The target is Ribonuclease VapC, from bacteria.

Target sequence: MTAWMLDTNIASHVIKGDRPEILKRLATLPMDEIVISSITEGELLYGLAKRGYPKALSERVRQFLLRVDVLPWDHDVTRTYGDLRAACEAKGTILAPLDMMIAAHAVATAATLVTRDKAFARISEPLKVDDWTGGRS

Starting binder: LSGMTKRELRDYYKEWKEGLKYRLIKAPLFLETFGMVAEDLKAEDPNSGNYLKYNRIYLQMKADHPNNKAETIAEIKELAKLIKELEEQIAAE

Predicted complex (target, then binder):
Amino acid sequence: MTAWMLDTNIASHVIKGDRPEILKRLATLPMDEIVISSITEGELLYGLAKRGYPKALSERVRQFLLRVDVLPWDHDVTRTYGDLRAACEAKGTILAPLDMMIAAHAVATAATLVTRDKAFARISEPLKVDDWTGGRS
Amino acid sequence: LSGMTKRELRDYYKEWKEGLKYRLIKAPLFLETFGMVAEDLKAEDPNSGNYLKYNRIYLQMKADHPNNKAETIAEIKELAKLIKELEEQIAAE
């Protein structure tokens, strides 16, 4: 496994520094393997816009986005999205639309999705999920 | 990897080596980001438990970086040697 895709909530925690356990997990991984979806980029920018672009938070988001690998959600994801959404619907698994897009992006790129949201864990194969706030003992 | 041609194995090692080179570029950039977060947390409250825990982890990452860099460079060099050996074998065919 060569990439760890942070969901929007986890990316926000990294930017804010409000959950040191996430940094602890990042410290155990090669830094070149950390990615986000452009969907998450859009959600972070929406969060700034919704708050009227507060200066300090906007600068932190900008600096994070300059350094993290932002993978485009494009044509290369679309078949995976269709297949994953159909499989989830057949199983009765419900995700919000943007979460479904992020899950498909993680599958399409063979990344492990880093999230606290139990809804992602219910998808199972082919999605790989890891909860960095639950820890490993 | 079993069943790979010499050219396929060479190309596999080349991709691996390029990934490690990218890691050398990327790792210090992430350390800068984490250092910036630690500075902001310090400015908010230098005695907060959150800052103290975050900063301790950050300082350990910073301290580990030179050794991690040296190990990555050593692995890049070994891959370069393996690639050169494969290229010589391919050229001899």

All structures here, and all verdicts on whether a change helps, harms or preserves binding, are computed rather than measured.

## Mutant 1: N50M

N50, on the binder's second helix, hydrogen-bonds to the backbone of target G17 and rests against target P20. It would seem that N50M leaves predicted affinity far lower. The mutant has no reliable placement on the target, perhaps because methionine is longer and lacks the amide that holds the G17 loop.

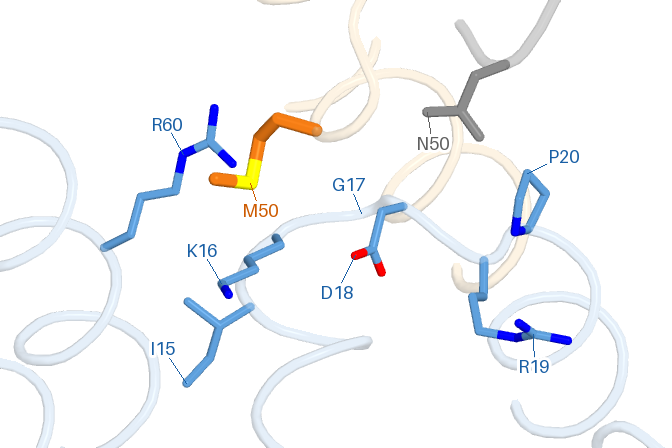
N50M laid onto the incumbent's pose, with the old side chain in gray, the new one in orange and target residues, including G17 and P20, in blue. Here and below, any dashes link polar atoms that lie close in one sampled model; the text counts only contacts that most of the models share.

## Mutant 2: R23F + N50D

R23, on the binder's first helix, touches target P30 and forms a salt bridge with target D32, while N50 holds the G17 loop. The predicted effect of R23F + N50D on binding is strongly unfavorable, and no convincing complex emerges. Phenylalanine cannot form the salt bridge and aspartate lacks asparagine's hydrogen-bond donor, so either change could be responsible.

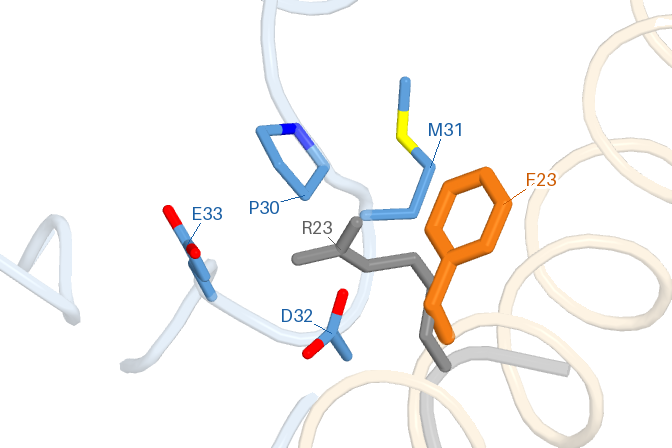
R23F laid onto the incumbent's pose, near target P30, D32 and E33.

## Mutant 3: F30I + N50Q

Binder F30 lies against target M31 and V68, and N50 sits by target G17 and P20. In the F30I + N50Q mutant, modelled recognition of the target is much poorer, with no settled binding mode. Glutamine keeps the amide but may overshoot the loop, and isoleucine gives up a broad ring. This pair cannot separate the two effects.

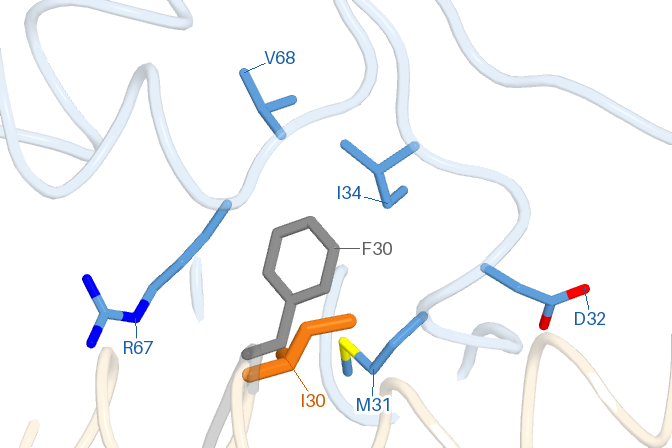
F30I overlaid on the incumbent's pose, beside target M31 and V68.

## Mutant 4: N50R

N50R puts a positive charge on the binder position that bonds to target G17, close to the target's acidic D18. Predicted affinity appears to end up far lower, and the binder's placement is uncertain. Any attraction to D18 probably cannot make up for forcing a long side chain into the place of a short amide.

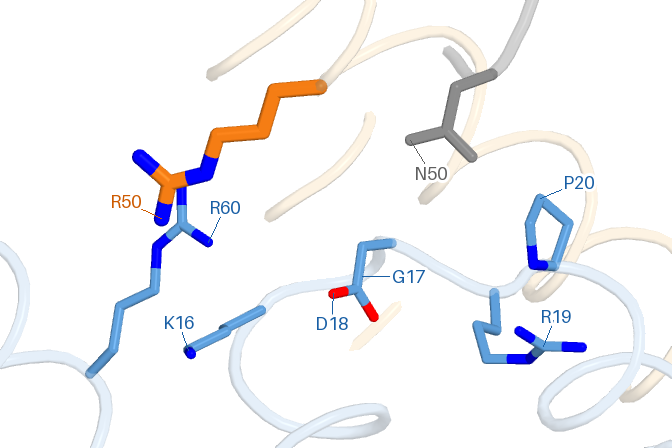
N50R laid onto the incumbent's pose, with target G17, D18 and P20.

## Mutant 5: F34L + L41H

Binder F34 sits against target L23 and L26, and binder L41 covers target G17. For F34L + L41H, the computed call on binding is strongly unfavorable. There is no dependable structure to inspect. Leucine may underfill the hydrophobic patch, histidine may be too polar for its spot, or both.

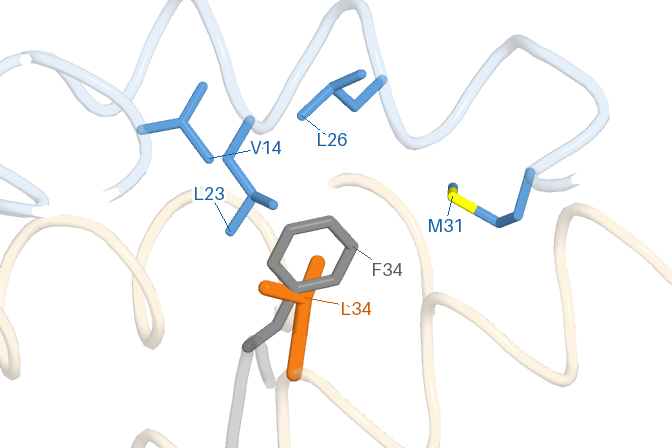
F34L overlaid on the incumbent's pose, among target V14, L23, L26 and M31.

## Mutant 6: T33D

Binder T33 hydrogen-bonds to target R67, and T33D offers that arginine a negative charge. In this mutant, predicted recognition is much poorer. No trustworthy complex forms, so the reason is a guess: the site may be too enclosed to suit a charge, especially as binder E32 already pairs with R67.

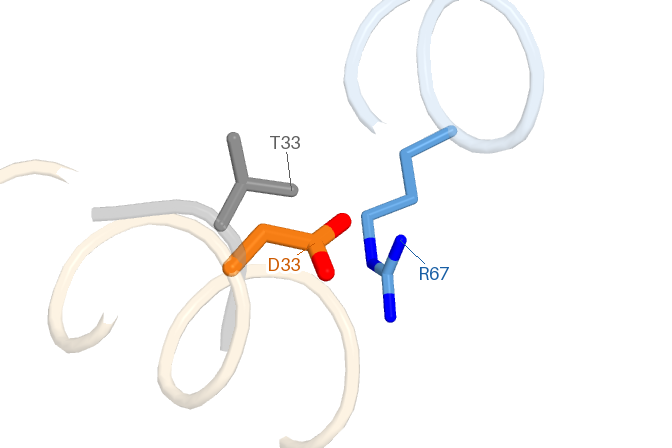
T33D laid onto the incumbent's pose, next to target R67.

## Mutant 7: G19Q

G19, in the binder's first helix, only grazes target D32. It would seem that G19Q leaves predicted affinity higher, and this mutant replaces the starting binder as the incumbent.

The glutamine hydrogen-bonds to D32 and reaches target M1, while binder K26 gains contact with target M31. The added reach likely helps, and replacing a flexible glycine may also steady the helix.

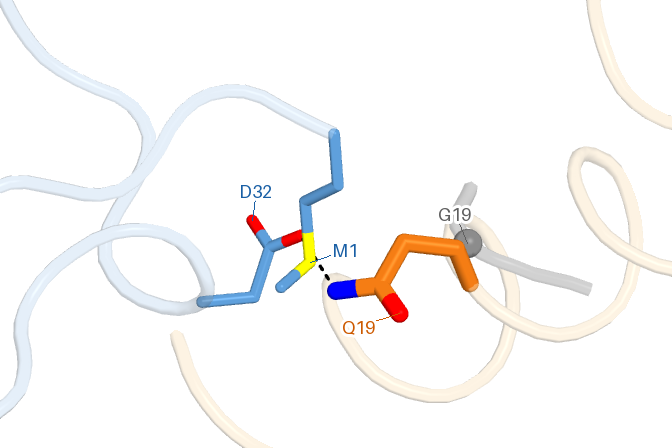
G19Q with target M1 and D32.

## Mutant 8: A27G

Binder A27 makes only glancing contact with target M31. When A27G is evaluated for binding, the prediction is strongly unfavorable, with no well-defined complex. So faint a contact hardly explains the loss. Glycine may instead loosen the stretch of helix that presents binder K26 and F30.

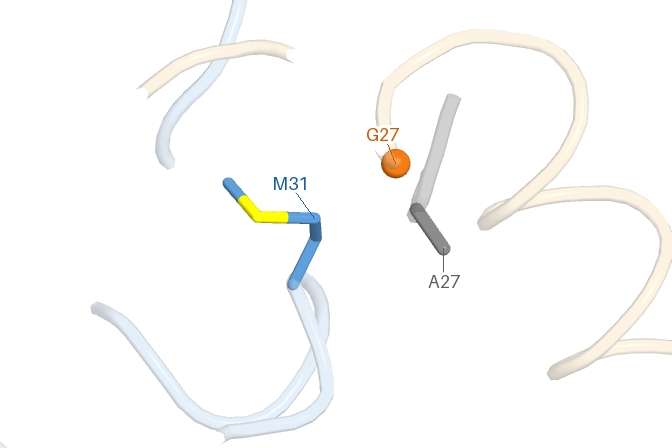
A27G beside target M31.

## Mutant 9: N50H

In the incumbent, N50 bonds to the target's G17 backbone and touches both D18 and P20. In the N50H mutant, modelled recognition is much poorer, and the binder finds no clear seat. Histidine can form hydrogen bonds too, which suggests that this site depends on asparagine's size and geometry as well as its polarity.

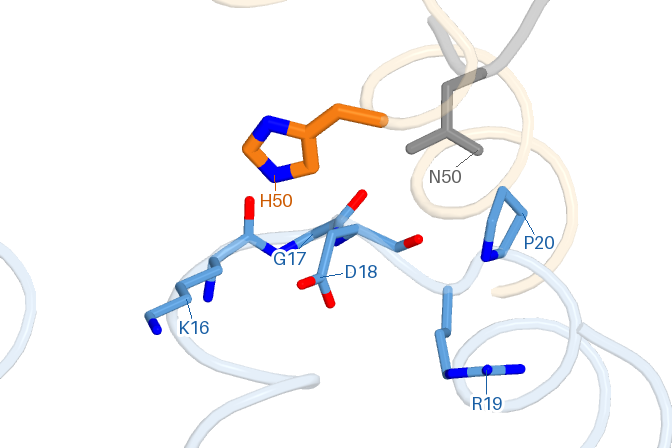
N50H overlaid on the incumbent's pose, along target K16 to P20.

## Mutant 10: F34E

Binder F34 now nestles among target L23, L26 and M31. F34E appears to leave predicted affinity far lower, without a credible bound arrangement. The likely cost is twofold: the ring's packing disappears, and a carboxylate faces greasy side chains that cannot replace the water around it.

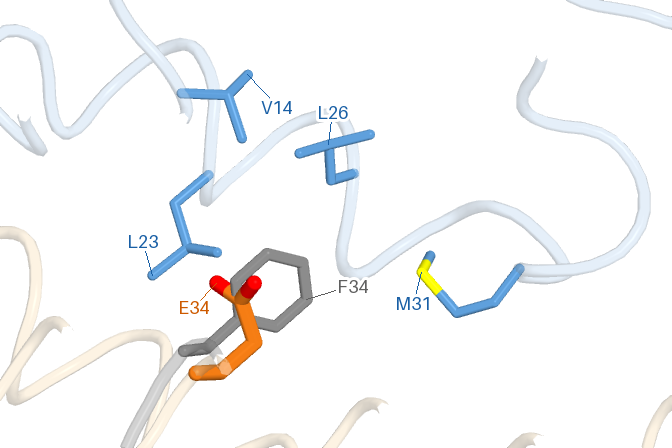
F34E laid onto the incumbent's pose, facing target L23, L26 and M31.

## Mutant 11: I57V

I57, on the binder's second helix, fits against target P20, L23 and K24. I57V removes a single carbon, and the computed call on binding is strongly unfavorable. The mutant cannot be placed with confidence. A snug fit may need isoleucine's full length, though the contacts alone do not account for so large a drop.

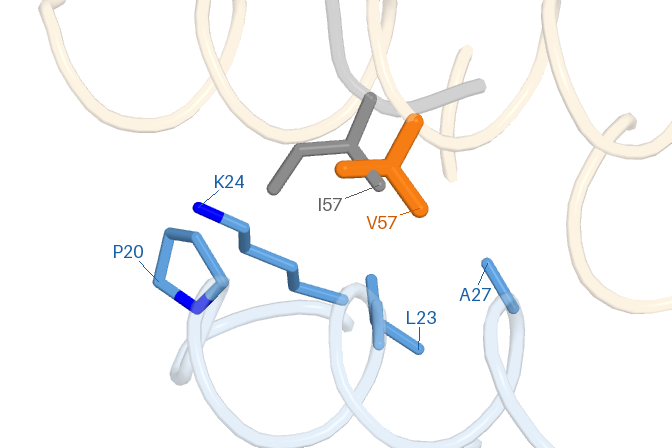
I57V with target P20, L23, K24 and A27.

## Mutant 12: Q19M + K53E

Binder Q19 touches target M1 and hydrogen-bonds to D32, while binder K53 leans on target P20. In the Q19M + K53E mutant, predicted recognition is better, and both changes pass into the incumbent.

M19 keeps the M1 contact but loses the hydrogen bond, and E53 still leans on P20, so the contacts do not explain the gain. Methionine may pack more comfortably, or glutamate may suit a target stretch that carries K16, R19 and K24. Neither change can be credited alone.

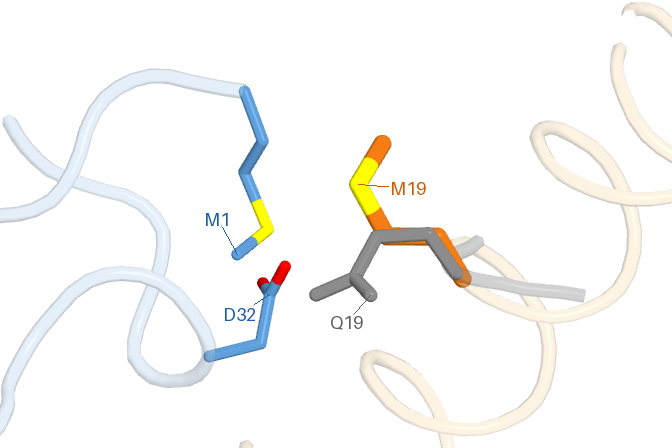
Q19M near target M1 and D32.

## Mutant 13: D40N + Y54G

Binder D40 forms a salt bridge with target R60, and binder Y54 spans target G17, P20 and L23. It would seem that D40N + Y54G leaves predicted affinity far lower.

N40 still touches R60 but without the charge pairing, and G54 scarcely reaches L23. Elsewhere, binder F30 shifts from target R67 and V68 toward L26, and binder L29 loses its backbone hydrogen bond to R67. Both the missing ring and the missing charge plausibly contribute.

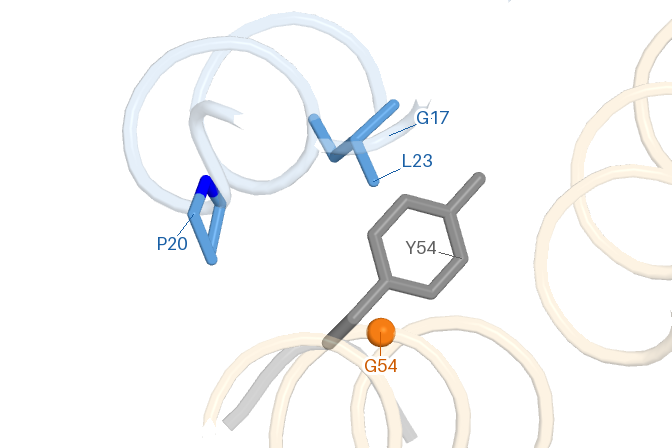
Y54G with target G17, P20 and L23.

## Mutant 14: R23N + M61W

Binder R23 meets target P30 and pairs with D32, while binder M61 lies on target L23 and A27. The predicted verdict on binding for R23N + M61W is strongly unfavorable, and the complex is poorly defined. Asparagine forfeits the salt bridge and tryptophan may crowd the target helix, but their shares of the loss are unknown.

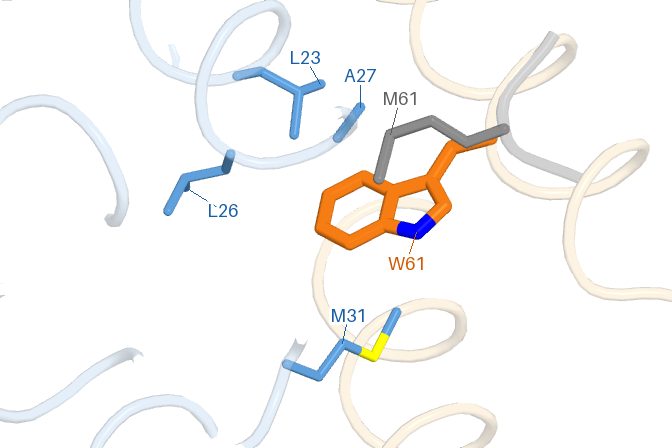
M61W beside target L23, L26, A27 and M31.

## Mutant 15: F30I

F30I returns on its own, at a binder position that now touches target M31, R67 and V68. In this mutant, modelled recognition is much poorer, with no reliable binding mode. The change is therefore costly even without N50Q, probably because a compact, branched side chain cannot cover the same surface as the ring.

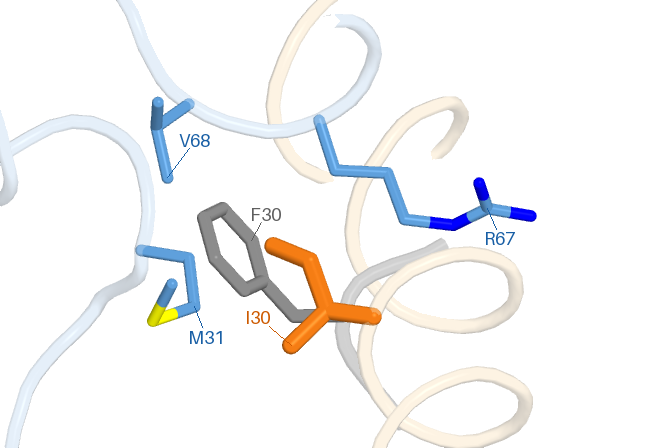
F30I with target M31, R67 and V68.

## Mutant 16: T33F

Binder T33 rests on target R67 and hydrogen-bonds to it through a hydroxyl that phenylalanine lacks. T33F appears to leave predicted affinity far higher, and it joins the incumbent.

The ring contacts target R60, Q63, F64 and R67. Binder V37 also meets R60, and binder R23 gains a salt bridge to target E33, although binder E44 loses its bridge to R60 and Y54 leaves target P20. The ring seems to fill a hollow lined by F64 and the carbon stems of the polar residues, which would also explain why aspartate fares badly here.

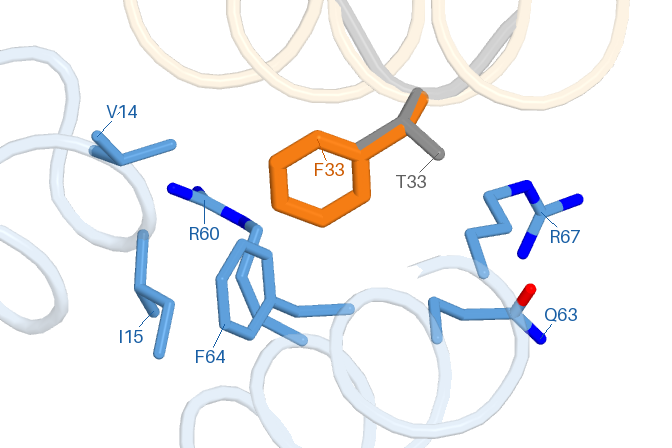
T33F among target V14, I15, R60, Q63, F64 and R67.

## Mutant 17: Y54V

Binder Y54 now lies against target G17 and L23. Evaluated for binding, Y54V draws an unfavorable prediction, so tyrosine stays.

Valine touches P20 and L23 but not G17, and binder N50 loses its hydrogen bond to that glycine. Other contacts reshuffle: binder F34 trades target M31 for A27, and target R60 regains binder E44 while losing V37. As with Y54G, the smaller residue may leave the G17 loop unsupported.

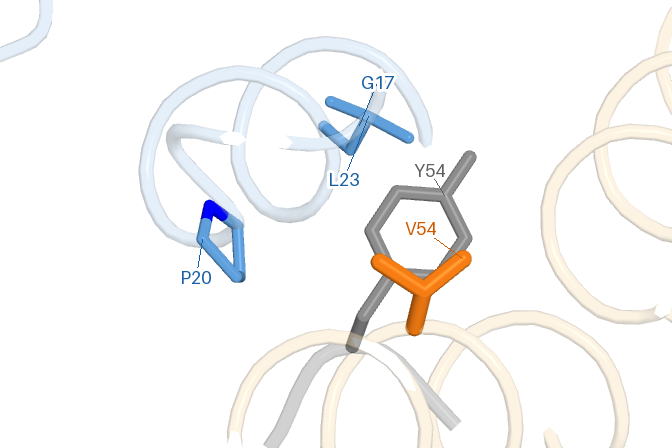
Y54V near target G17, P20 and L23.

## Mutant 18: L29Q

Binder L29 lies along target R67 and hydrogen-bonds to it through its own backbone. In the L29Q mutant, predicted recognition is essentially intact, and the incumbent stands. Glutamine keeps both interactions, presumably because neither requires leucine. A close approach between positive charges, binder R56 and target K24, disappears without evident benefit.

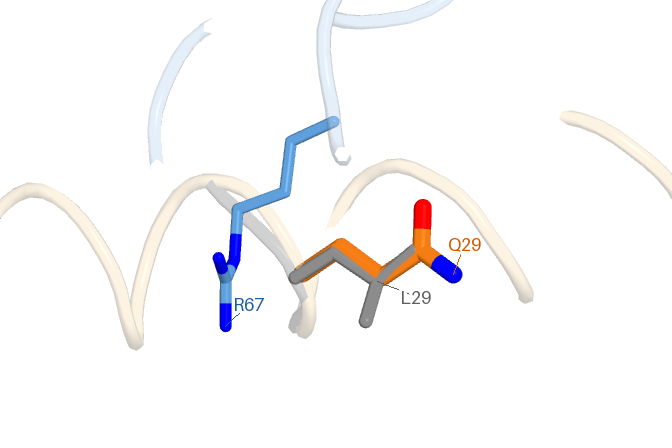
L29Q next to target R67.

## Mutant 19: L29E

L29E places a negative charge where the binder's leucine meets target R67. It would seem that the change leaves predicted affinity about where it is, and leucine is retained. Glutamate preserves the packing and the backbone hydrogen bond but adds no salt bridge, suggesting that side-chain identity matters little among the residues tried here.

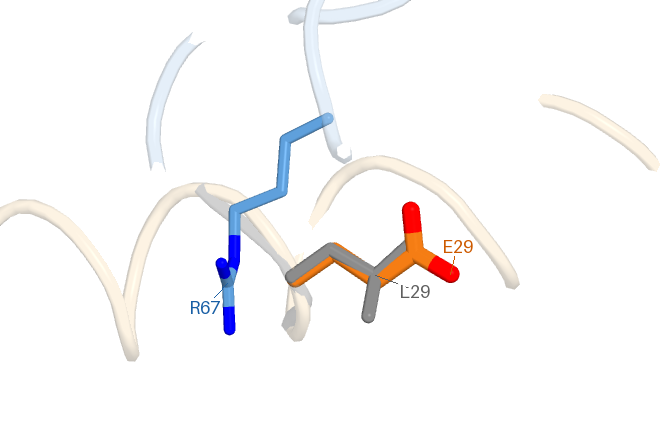
L29E next to target R67.

## What this target wants

The best design overall is mutant 16, which carries G19M + T33F + K53E relative to the start. Its interface is confidently modelled, and it is predicted to bind far better than the starting binder.

Final binder: LSGMTKRELRDYYKEWKEMLKYRLIKAPLFLEFFGMVAEDLKAEDPNSGNYLEYNRIYLQMKADHPNNKAETIAEIKELAKLIKELEEQIAAE

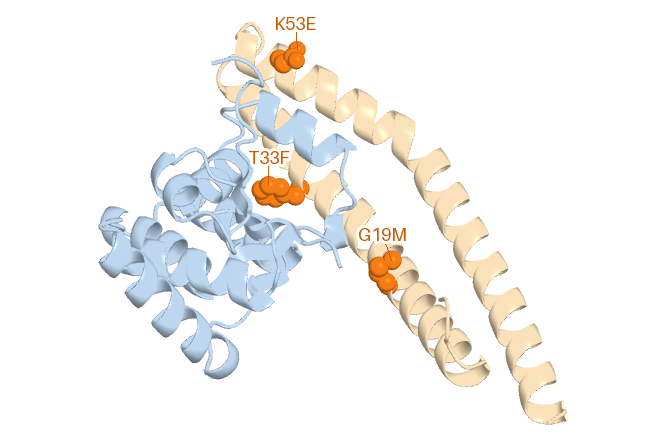
The whole final complex, with the target in pale blue, the binder in pale orange and the side chains that differ from the start as orange spheres.

The predictions favor a center of large, closely fitted hydrophobic side chains. On the binder's first helix, F30 covers target M31 and V68, F33 settles between R60, Q63, F64 and R67, and F34 meets L23, L26 and M31. On the second helix, Y54 reaches from target L23 to G17, while I57 and M61 follow the target helix from P20 to A27.

Around that center, they favor specific polar partners. The clearest is binder N50 at the target's G17 backbone, where no replacement tried holds up. The final model also pairs binder R23 with target D32 and E33, K26 with D69, E32 with R67 and D40 with R60, although none of these bridges is tested alone. At the edges, the predictions prefer a long side chain to glycine at binder position 19, do best with M19 and E53 together, and accept leucine, glutamine or glutamate at 29.

They argue against shrinking binder residues 30, 54 or 57, putting an acid at 33 or 34, and introducing glycine at 27. A charged target residue does not always call for the opposite charge: beside R67, the largest predicted gain comes from an aromatic ring.